# Substitutions in a nanobody against a nattectin-like lectin

The surface covered by this nanobody lay across helices, a strand and a loop of the galactose-specific lectin nattectin-like protein from Neocloeon triangulifer. It combined a hydrophobic patch with a cluster of acidic side chains. All structures and binding outcomes here were computed by a predictive model, and none was measured experimentally.

Target sequence: MKTKGATLIILCICIAGFLPGNGKADSAIGAVVELMISNCVKVYDRLNIGVTETGTYLFTTQYLTWDEARQYCKGLGLELATTDTKLKTDVIFEEALDKFKNETARFWTSGSDKGRKPGKFFWSNGNALNESLWLSGQPKNVNDKEPSCITLRKGGLGDCPCSVRRRTVCEYIE

Starting nanobody: QVQLVESGGGLVQVGGSLRLSCVVSGSDIRFATFGWYRQAPGKRREMVADIKFYNRTKYAGSVKGRFTISRDNAKKTSYLQMNNVKPEDTGVYYCRLRKDGEYWGQGTQVTVSS

The two are predicted to dock like this:
């Protein structure tokens, strides 16, 4: 029953693409667009949605295992965020910090070594993890007994056993 | 190619005001973040302020209430209004654009004299 929320988010993204200053539209249309964007920012804040240079993301407050987090995102028509570049890790965590004011927060991403050799991490899009994205001393939880999953943290990535409960960042797919 | 050109730096007296500008060429800025950073001699470059494409702003604690960041998308320009400047505001001020990567200007010198 989140169709209305998803529709509003899509509308706000479309309006953001019509920012004033380049079209031949009159100033009245530009003013309406600016007001709509201001209202969209208020909606984003209430829904824990971050619009960034690399995409749009939803941050959850509940703590879920990795599999529960994946199902949660999919149930909303979203995916666990793929944080496969330094730019994405930086901008997504910056939004999380703005919303939660917590520098030690950790968020599930789409990355894991599930179904692979321990320590061989892949994103949901099938691409291998860029090892340079690990924080110093990471990964720490790779073993033969259970899979390890990637968390987004301040400054980069870390891992946790996929059975641990963390907050989640979902990515809007376009 | 993306280019950022800062201007408006110079000498300003303590308690005075100065406005910096950063003009972007070679890129669409509609979904980009402007940032202003500064570097005093012998110190690391530090964030001063940033502004998202939807006008949400952040400030370093040391400048909050005194500095104001703004943007004009029609002119592809960001401004940093510096009011009630202090000696510790002296340094080179750099504009940063964040989009599909990070882009930096060459910097503009601000010197606060007593």
């Amino acid at each position: 029953m989140k169709t209305k929320g998803a529709t509003l988010i899509i509308l706000c993204i479309c309006i953001a693409g019509f920012l004033p200053g380049n079209g031949k539209a009159d100033s009245a249309i530009g003013a309406v667009v600016e007001l709509m964007i201001s209202n969209c920012v208020k909606v984003y804040d209430r829904l824990n949605i971050g619009v960034t240079e690399t995409g749009t993301y939803l941050f959850t407050t509940q703590y879920l295992t990795w599999d529960e987090a994946r199902q949660y995102c999919k149930g909303l028509g979203l995916e666990l965020a793929t944080t496969d570049t330094k730019l994405k890790t930086d901008v997504i965590f910056e939004e999380a910090l703005d919303k939660f004011k917590n520098e030690t927060a950790r968020f599930w991403t789409s990355g894991s070594d599930k179904g692979r050799k321990p320590g061989k991490f892949f994103w949901s899009n099938g691409n291998a993890l860029n090892e340079s994205l690990w924080l110093s001393g990471q990964p720490k939880n790779v073993n033969d007994k259970e899979p390890s999953c990637i968390t987004l943290r301040k400054g980069g990535l870390g891992d946790c056993p996929c059975s641990v409960r963390r907050r989640t960042v979902c990515e809007y797919i376009e | 190619q993306v280019q950022l050109v800062e201007s408006g730096g110079g000498l300003v007296q303590v308690g005075g005001s100065l406005r910096l500008s950063c003009v972007v060429s070679g890129s669409d800025i509609r979904f980009a973040t402007f940032g202003w950073y500064r570097q005093a001699p012998g110190k690391r470059r530090e964030m001063v302020a940033d502004i998202k494409f939807y006008n949400r702003t952040k400030y370093a604690g040391s400048v909050k209430g005194r500095f104001t960041i703004s943007r004009d998308n029609a002119k592809k320009t960001s401004y940093l209004q510096m009011n009630n400047v202090k000696p510790e505001d002296t340094g080179v001020y750099y504009c940063r654009l964040r989009k599909d990567g990070e882009y930096w200007g060459q910097g503009t010198q601000v010197t606060v004299s007593s």

Numbering runs sequentially along each chain, without an antibody scheme. At the start, binder F31, F53 and Y54 covered the hydrophobic patch, while binder K52, R56, K58 and R98 formed salt bridges. Each round modified the best design so far, called the parent sequence.

## Round 1: F31→R/F53→M

Binder F31, in CDR1, rested on target A16, and F53, in CDR2, on target V51. After F31→R/F53→M, the predicted affinity was higher, and the variant became the parent sequence.

In a shifted pose, R31 hydrogen-bonded to target T56 and the T52 backbone and formed a salt bridge with E174. M53 kept the V51 contact, while binder R56 traded target D45 for E95 and D98. The new polar contacts plausibly helped, but neither substitution was tested alone.

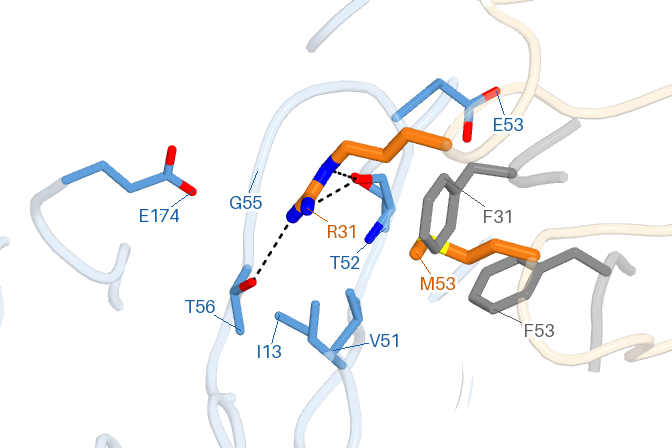
F31→R/F53→M, with old side chains gray, new ones orange, and target residues including V51, T52, T56 and E174 blue. Dashes in these pictures mark polar contacts in a single prediction; a bond that most other predictions lack is treated as absent in the text.

## Round 2: R31→T

Threonine replaced the binder arginine that reached target T52, T56 and E174. R31→T appeared to impair predicted binding and was dropped.

T31 only grazed target E53, and binder Y54 lost contact with target V51. A short, neutral side chain probably could not maintain arginine's network.

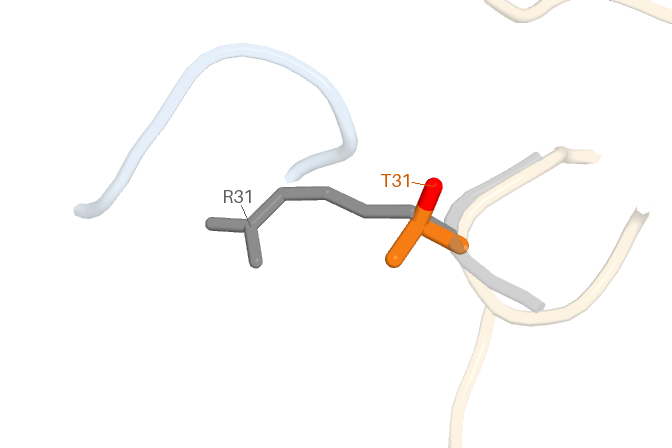
R31→T, with the old binder laid onto the new pose and no target residue near enough to draw.

## Round 3: Y54→G

Binder Y54, in CDR2, lay against target I13, A16, I37, V41, Y44 and V51. When introduced into this binder, Y54→G improved modelled binding and was carried forward.

The pose shifted, and the G54 backbone hydrogen-bonded to target S38. Binder R30 gained contacts with target L19 and E34, and framework N73 hydrogen-bonded to E34, although binder M53 left target V51. The new seating may have more than repaid the lost packing.

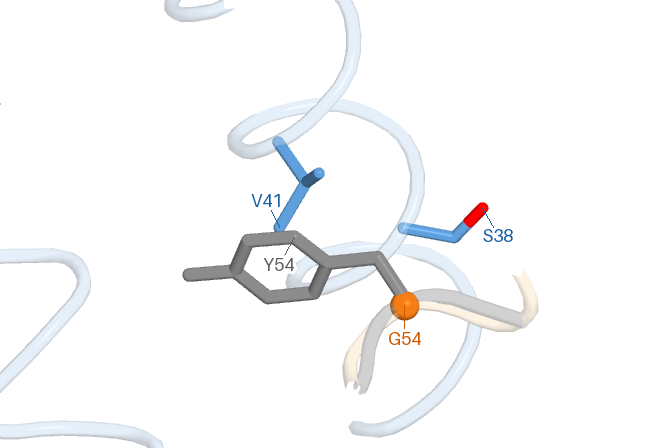
Y54→G near target S38 and V41, with the old binder laid onto the new pose.

## Round 4: K99→S

Binder K99, in CDR3, only brushed target E53 and L87. Carrying K99→S, the binder was predicted to bind better than the parent sequence, which it replaced.

S99 was just as peripheral. Elsewhere, binder R31 gained contacts with target G55 and M53 regained target V51, while binder R30 lost its salt bridge to target E34. The benefit was therefore probably indirect.

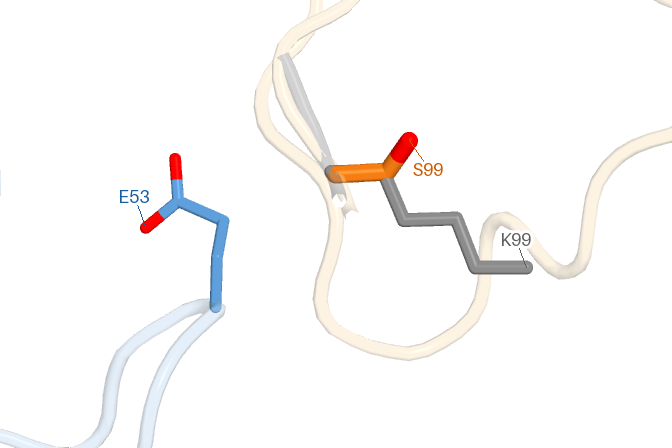
K99→S beside target E53.

## Round 5: R98→F

Binder R98, in CDR3, lay against target E53, L87 and V91 and formed salt bridges with E53 and E94. Relative to the parent sequence, R98→F sharply lowered predicted affinity and was discarded.

No reliable pose emerged. Phenylalanine cannot pair with either glutamate, which was a likely cause.

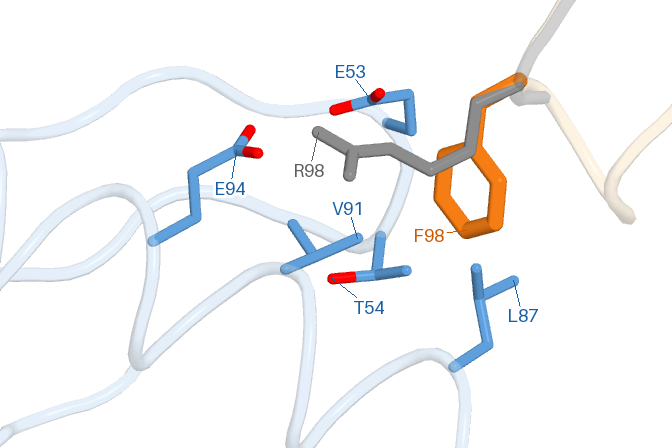
R98→F laid onto the earlier pose, near target E53, L87, V91 and E94.

## Round 6: G54→Y

Binder G54 hydrogen-bonded through its backbone to target S38. The G54→Y variant's modelled engagement with the target likely faded, so glycine stayed.

Tyrosine met target A16, I37 and V41, but the pose moved, separating binder M53, R56 and N73 from target I37, V41 and E34, respectively. As in round 3, tyrosine seemed to cost more elsewhere than it contributed locally.

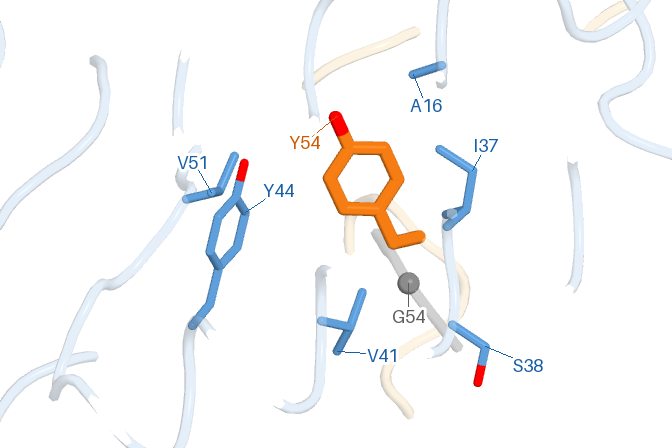
G54→Y among target A16, I37, S38 and V41.

## Round 7: S99→F/G101→E

In the binder's CDR3, S99 lightly touched target E53 and L87, and G101 grazed L87. After S99→F/G101→E, the computed affinity was lower, and neither substitution was kept.

Both new side chains remained marginal to the interface, and binder R31 stopped packing against target G55. The contacts did not reveal which substitution was responsible.

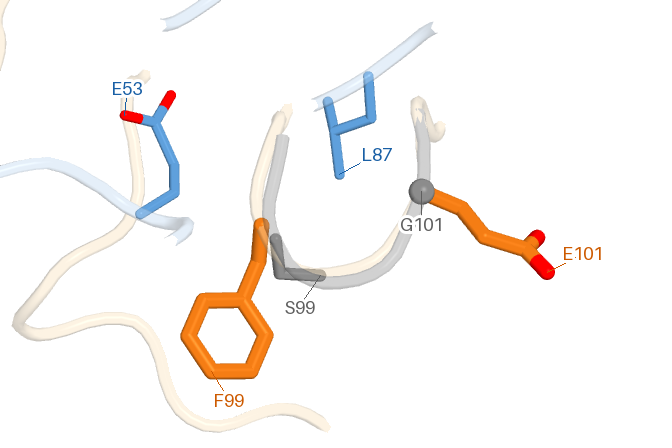
S99→F/G101→E near target E53 and L87.

## Round 8: R98→Y

Tyrosine replaced the binder arginine that bridged target E53 and E94. R98→Y appeared to impair predicted binding severely and was rejected.

As with phenylalanine, the binder could not be placed with confidence. Adding a hydroxyl to the ring apparently did not make up for arginine's charged guanidinium group.

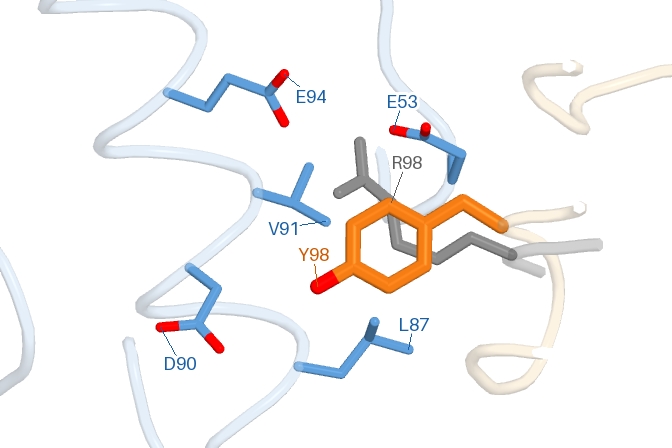
R98→Y with target E53, L87, D90, V91 and E94.

## Round 9: A32→K

Binder A32, in CDR1, made only glancing contact with target E53. Introducing A32→K greatly impaired modelled binding, so alanine was retained.

Lysine formed no salt bridge with E53, and binder R30 regained one with target E34. These contacts did not explain the loss.

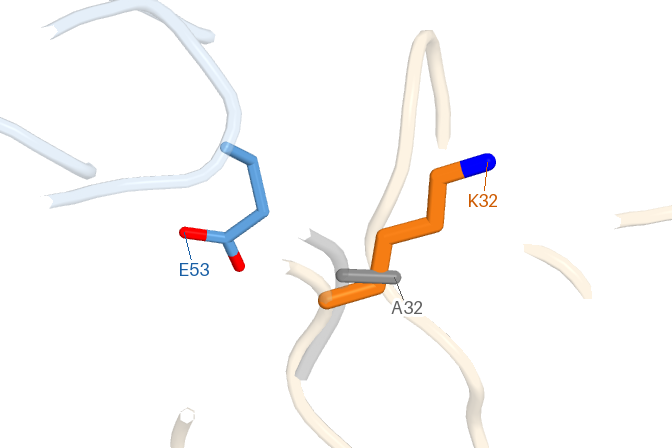
A32→K beside target E53.

## Round 10: G54→Y/S99→G

Binder G54 bonded to target S38, while S99 skimmed target E53 and L87. Carrying G54→Y/S99→G, the binder was predicted to bind far more weakly than the parent sequence, which was kept.

Y54 lay on target A16 and I37. Binder M53 lost target I37 and V51, and R31 lost its hydrogen bond to target G55. Because G54→Y alone had cost less, S99→G probably added to the damage, perhaps by loosening CDR3.

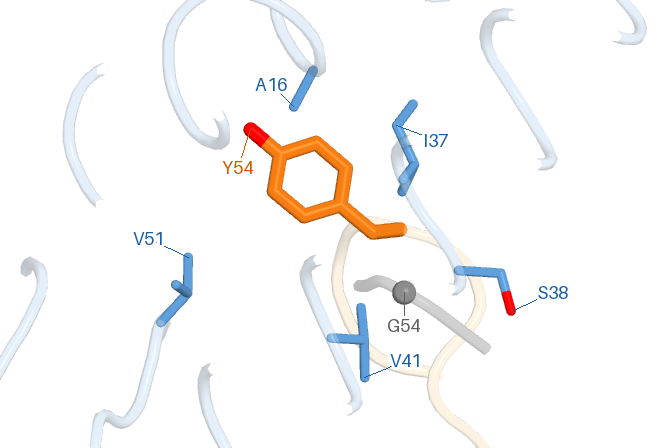
G54→Y with target A16, I37, S38, V41 and V51.

## Round 11: G54→F

Phenylalanine replaced binder G54, the backbone partner of target S38. G54→F kept predicted affinity near that of the parent sequence and was not adopted.

In a shifted pose, F54 covered target I37, V41 and V51, while binder M53 lost I37. Binder R56 left target V41, moved away from the like-charged target K99 and paired with D98. Gains and losses apparently balanced, suggesting that bulk alone had not been tyrosine's problem.

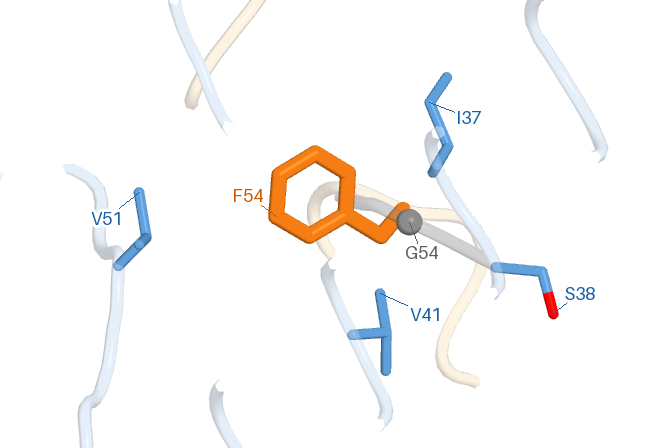
G54→F among target I37, S38, V41 and V51.

## Round 12: R31→L

Binder R31 hydrogen-bonded to target T52, G55 and T56 and paired with E174. The R31→L variant's modelled engagement likely faded sharply, and arginine stayed.

Leucine merely brushed target V51, T52 and E53, and binder M53 lost target I37. Together with threonine, this suggested that the site rewarded a long, charged hydrogen-bond donor.

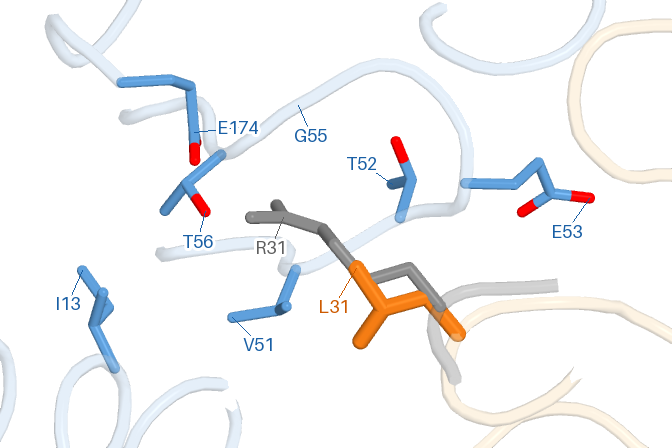
R31→L near target V51, T52, E53, G55, T56 and E174.

## Round 13: R31→Y/R56→L

Binder R31 held its network around target T56 and E174. Binder R56, in CDR2, rested on target V41 and paired with E95, close to target K99. After R31→Y/R56→L, the expected affinity was much lower, and the pair was discarded.

No dependable pose was found. Removing two salt bridges was a plausible cause, but the substitutions' effects could not be separated.

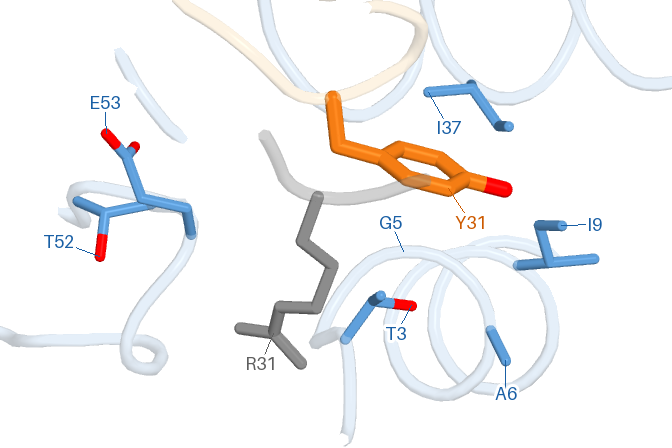
R31→Y with target residues including I9, I37, T52 and E53.

## Round 14: R98→K

Binder R98 combined two salt bridges with packing against target E53, L87 and V91. R98→K appeared to impair predicted binding greatly and was not kept.

Lysine preserved the bridges to target E53 and E94 but lost L87 and V91. Charge alone thus seemed insufficient, and arginine's longer, flat-ended side chain probably supplied necessary packing too.

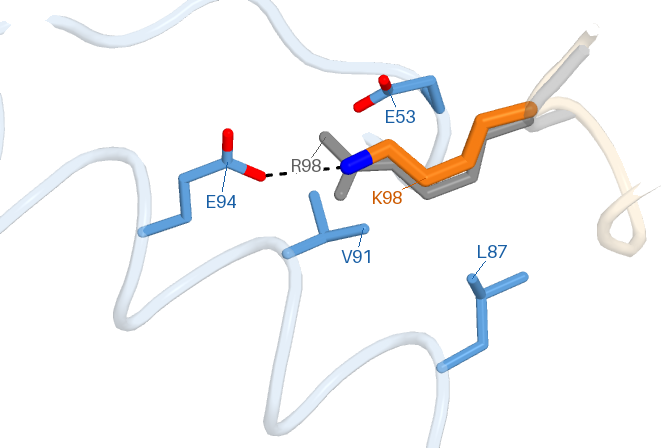
R98→K with target E53, L87, V91 and E94.

## Round 15: G54→K

Binder G54 met target S38 through its backbone. When introduced, G54→K strongly impaired computed binding, leaving the parent sequence unchanged.

Lysine found no stable partner, and the pose shifted. Binder R31 lost its bridge to target E174 and its packing against G55, and M53 lost target I37. A charged side chain was probably ill suited to this largely hydrophobic patch.

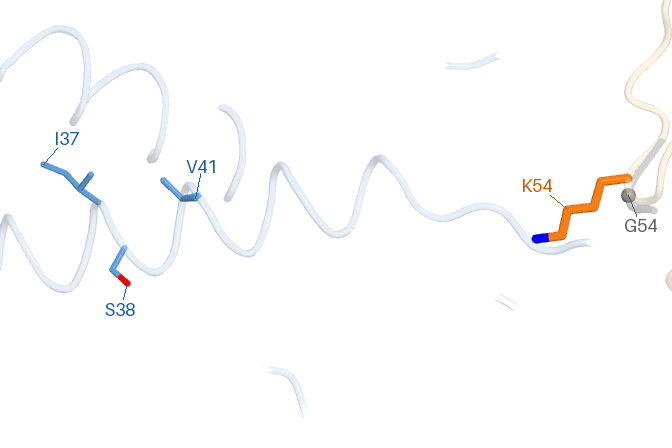
G54→K near target I37, S38 and V41.

## What this target wants from a binder

The best design carried F31→R/F53→M/Y54→G/K99→S. It was predicted to bind far better than the starting nanobody, with moderate confidence in its modelled interface.

Final sequence: QVQLVESGGGLVQVGGSLRLSCVVSGSDIRRATFGWYRQAPGKRREMVADIKMGNRTKYAGSVKGRFTISRDNAKKTSYLQMNNVKPEDTGVYYCRLRSDGEYWGQGTQVTVSS

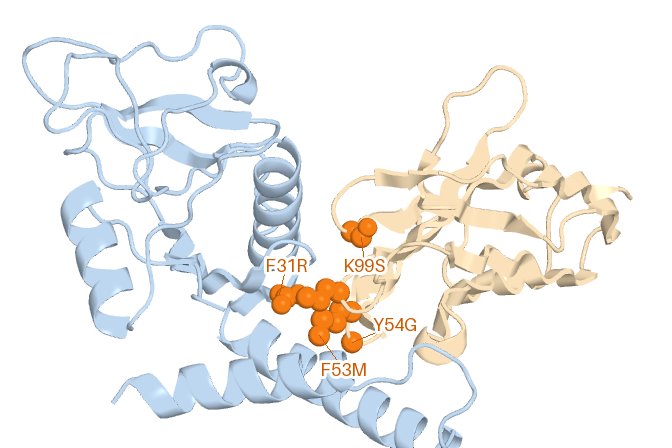
The final complex, with the target pale blue, the binder pale orange, and side chains that differ from the start as orange spheres.

The predictions favored arginine at two binder positions: 31, reaching target T52, G55, T56 and E174, and 98, bridging target E53 and E94 while covering L87 and V91. Binder K52, R56 and K58 supplied further salt bridges to the acidic helix, and M53 covered target I37 and V51, although none of these four was tested alone. Glycine was favored at binder position 54, with phenylalanine about equal, and serine did best at 99.

The predictions argued against threonine or leucine at binder position 31, lysine at 32, tyrosine or lysine at 54, and phenylalanine, tyrosine or even lysine at 98. Despite the acidic surface, they favored positive charge where the side chain also fitted its partners, and did not reward simply adding more.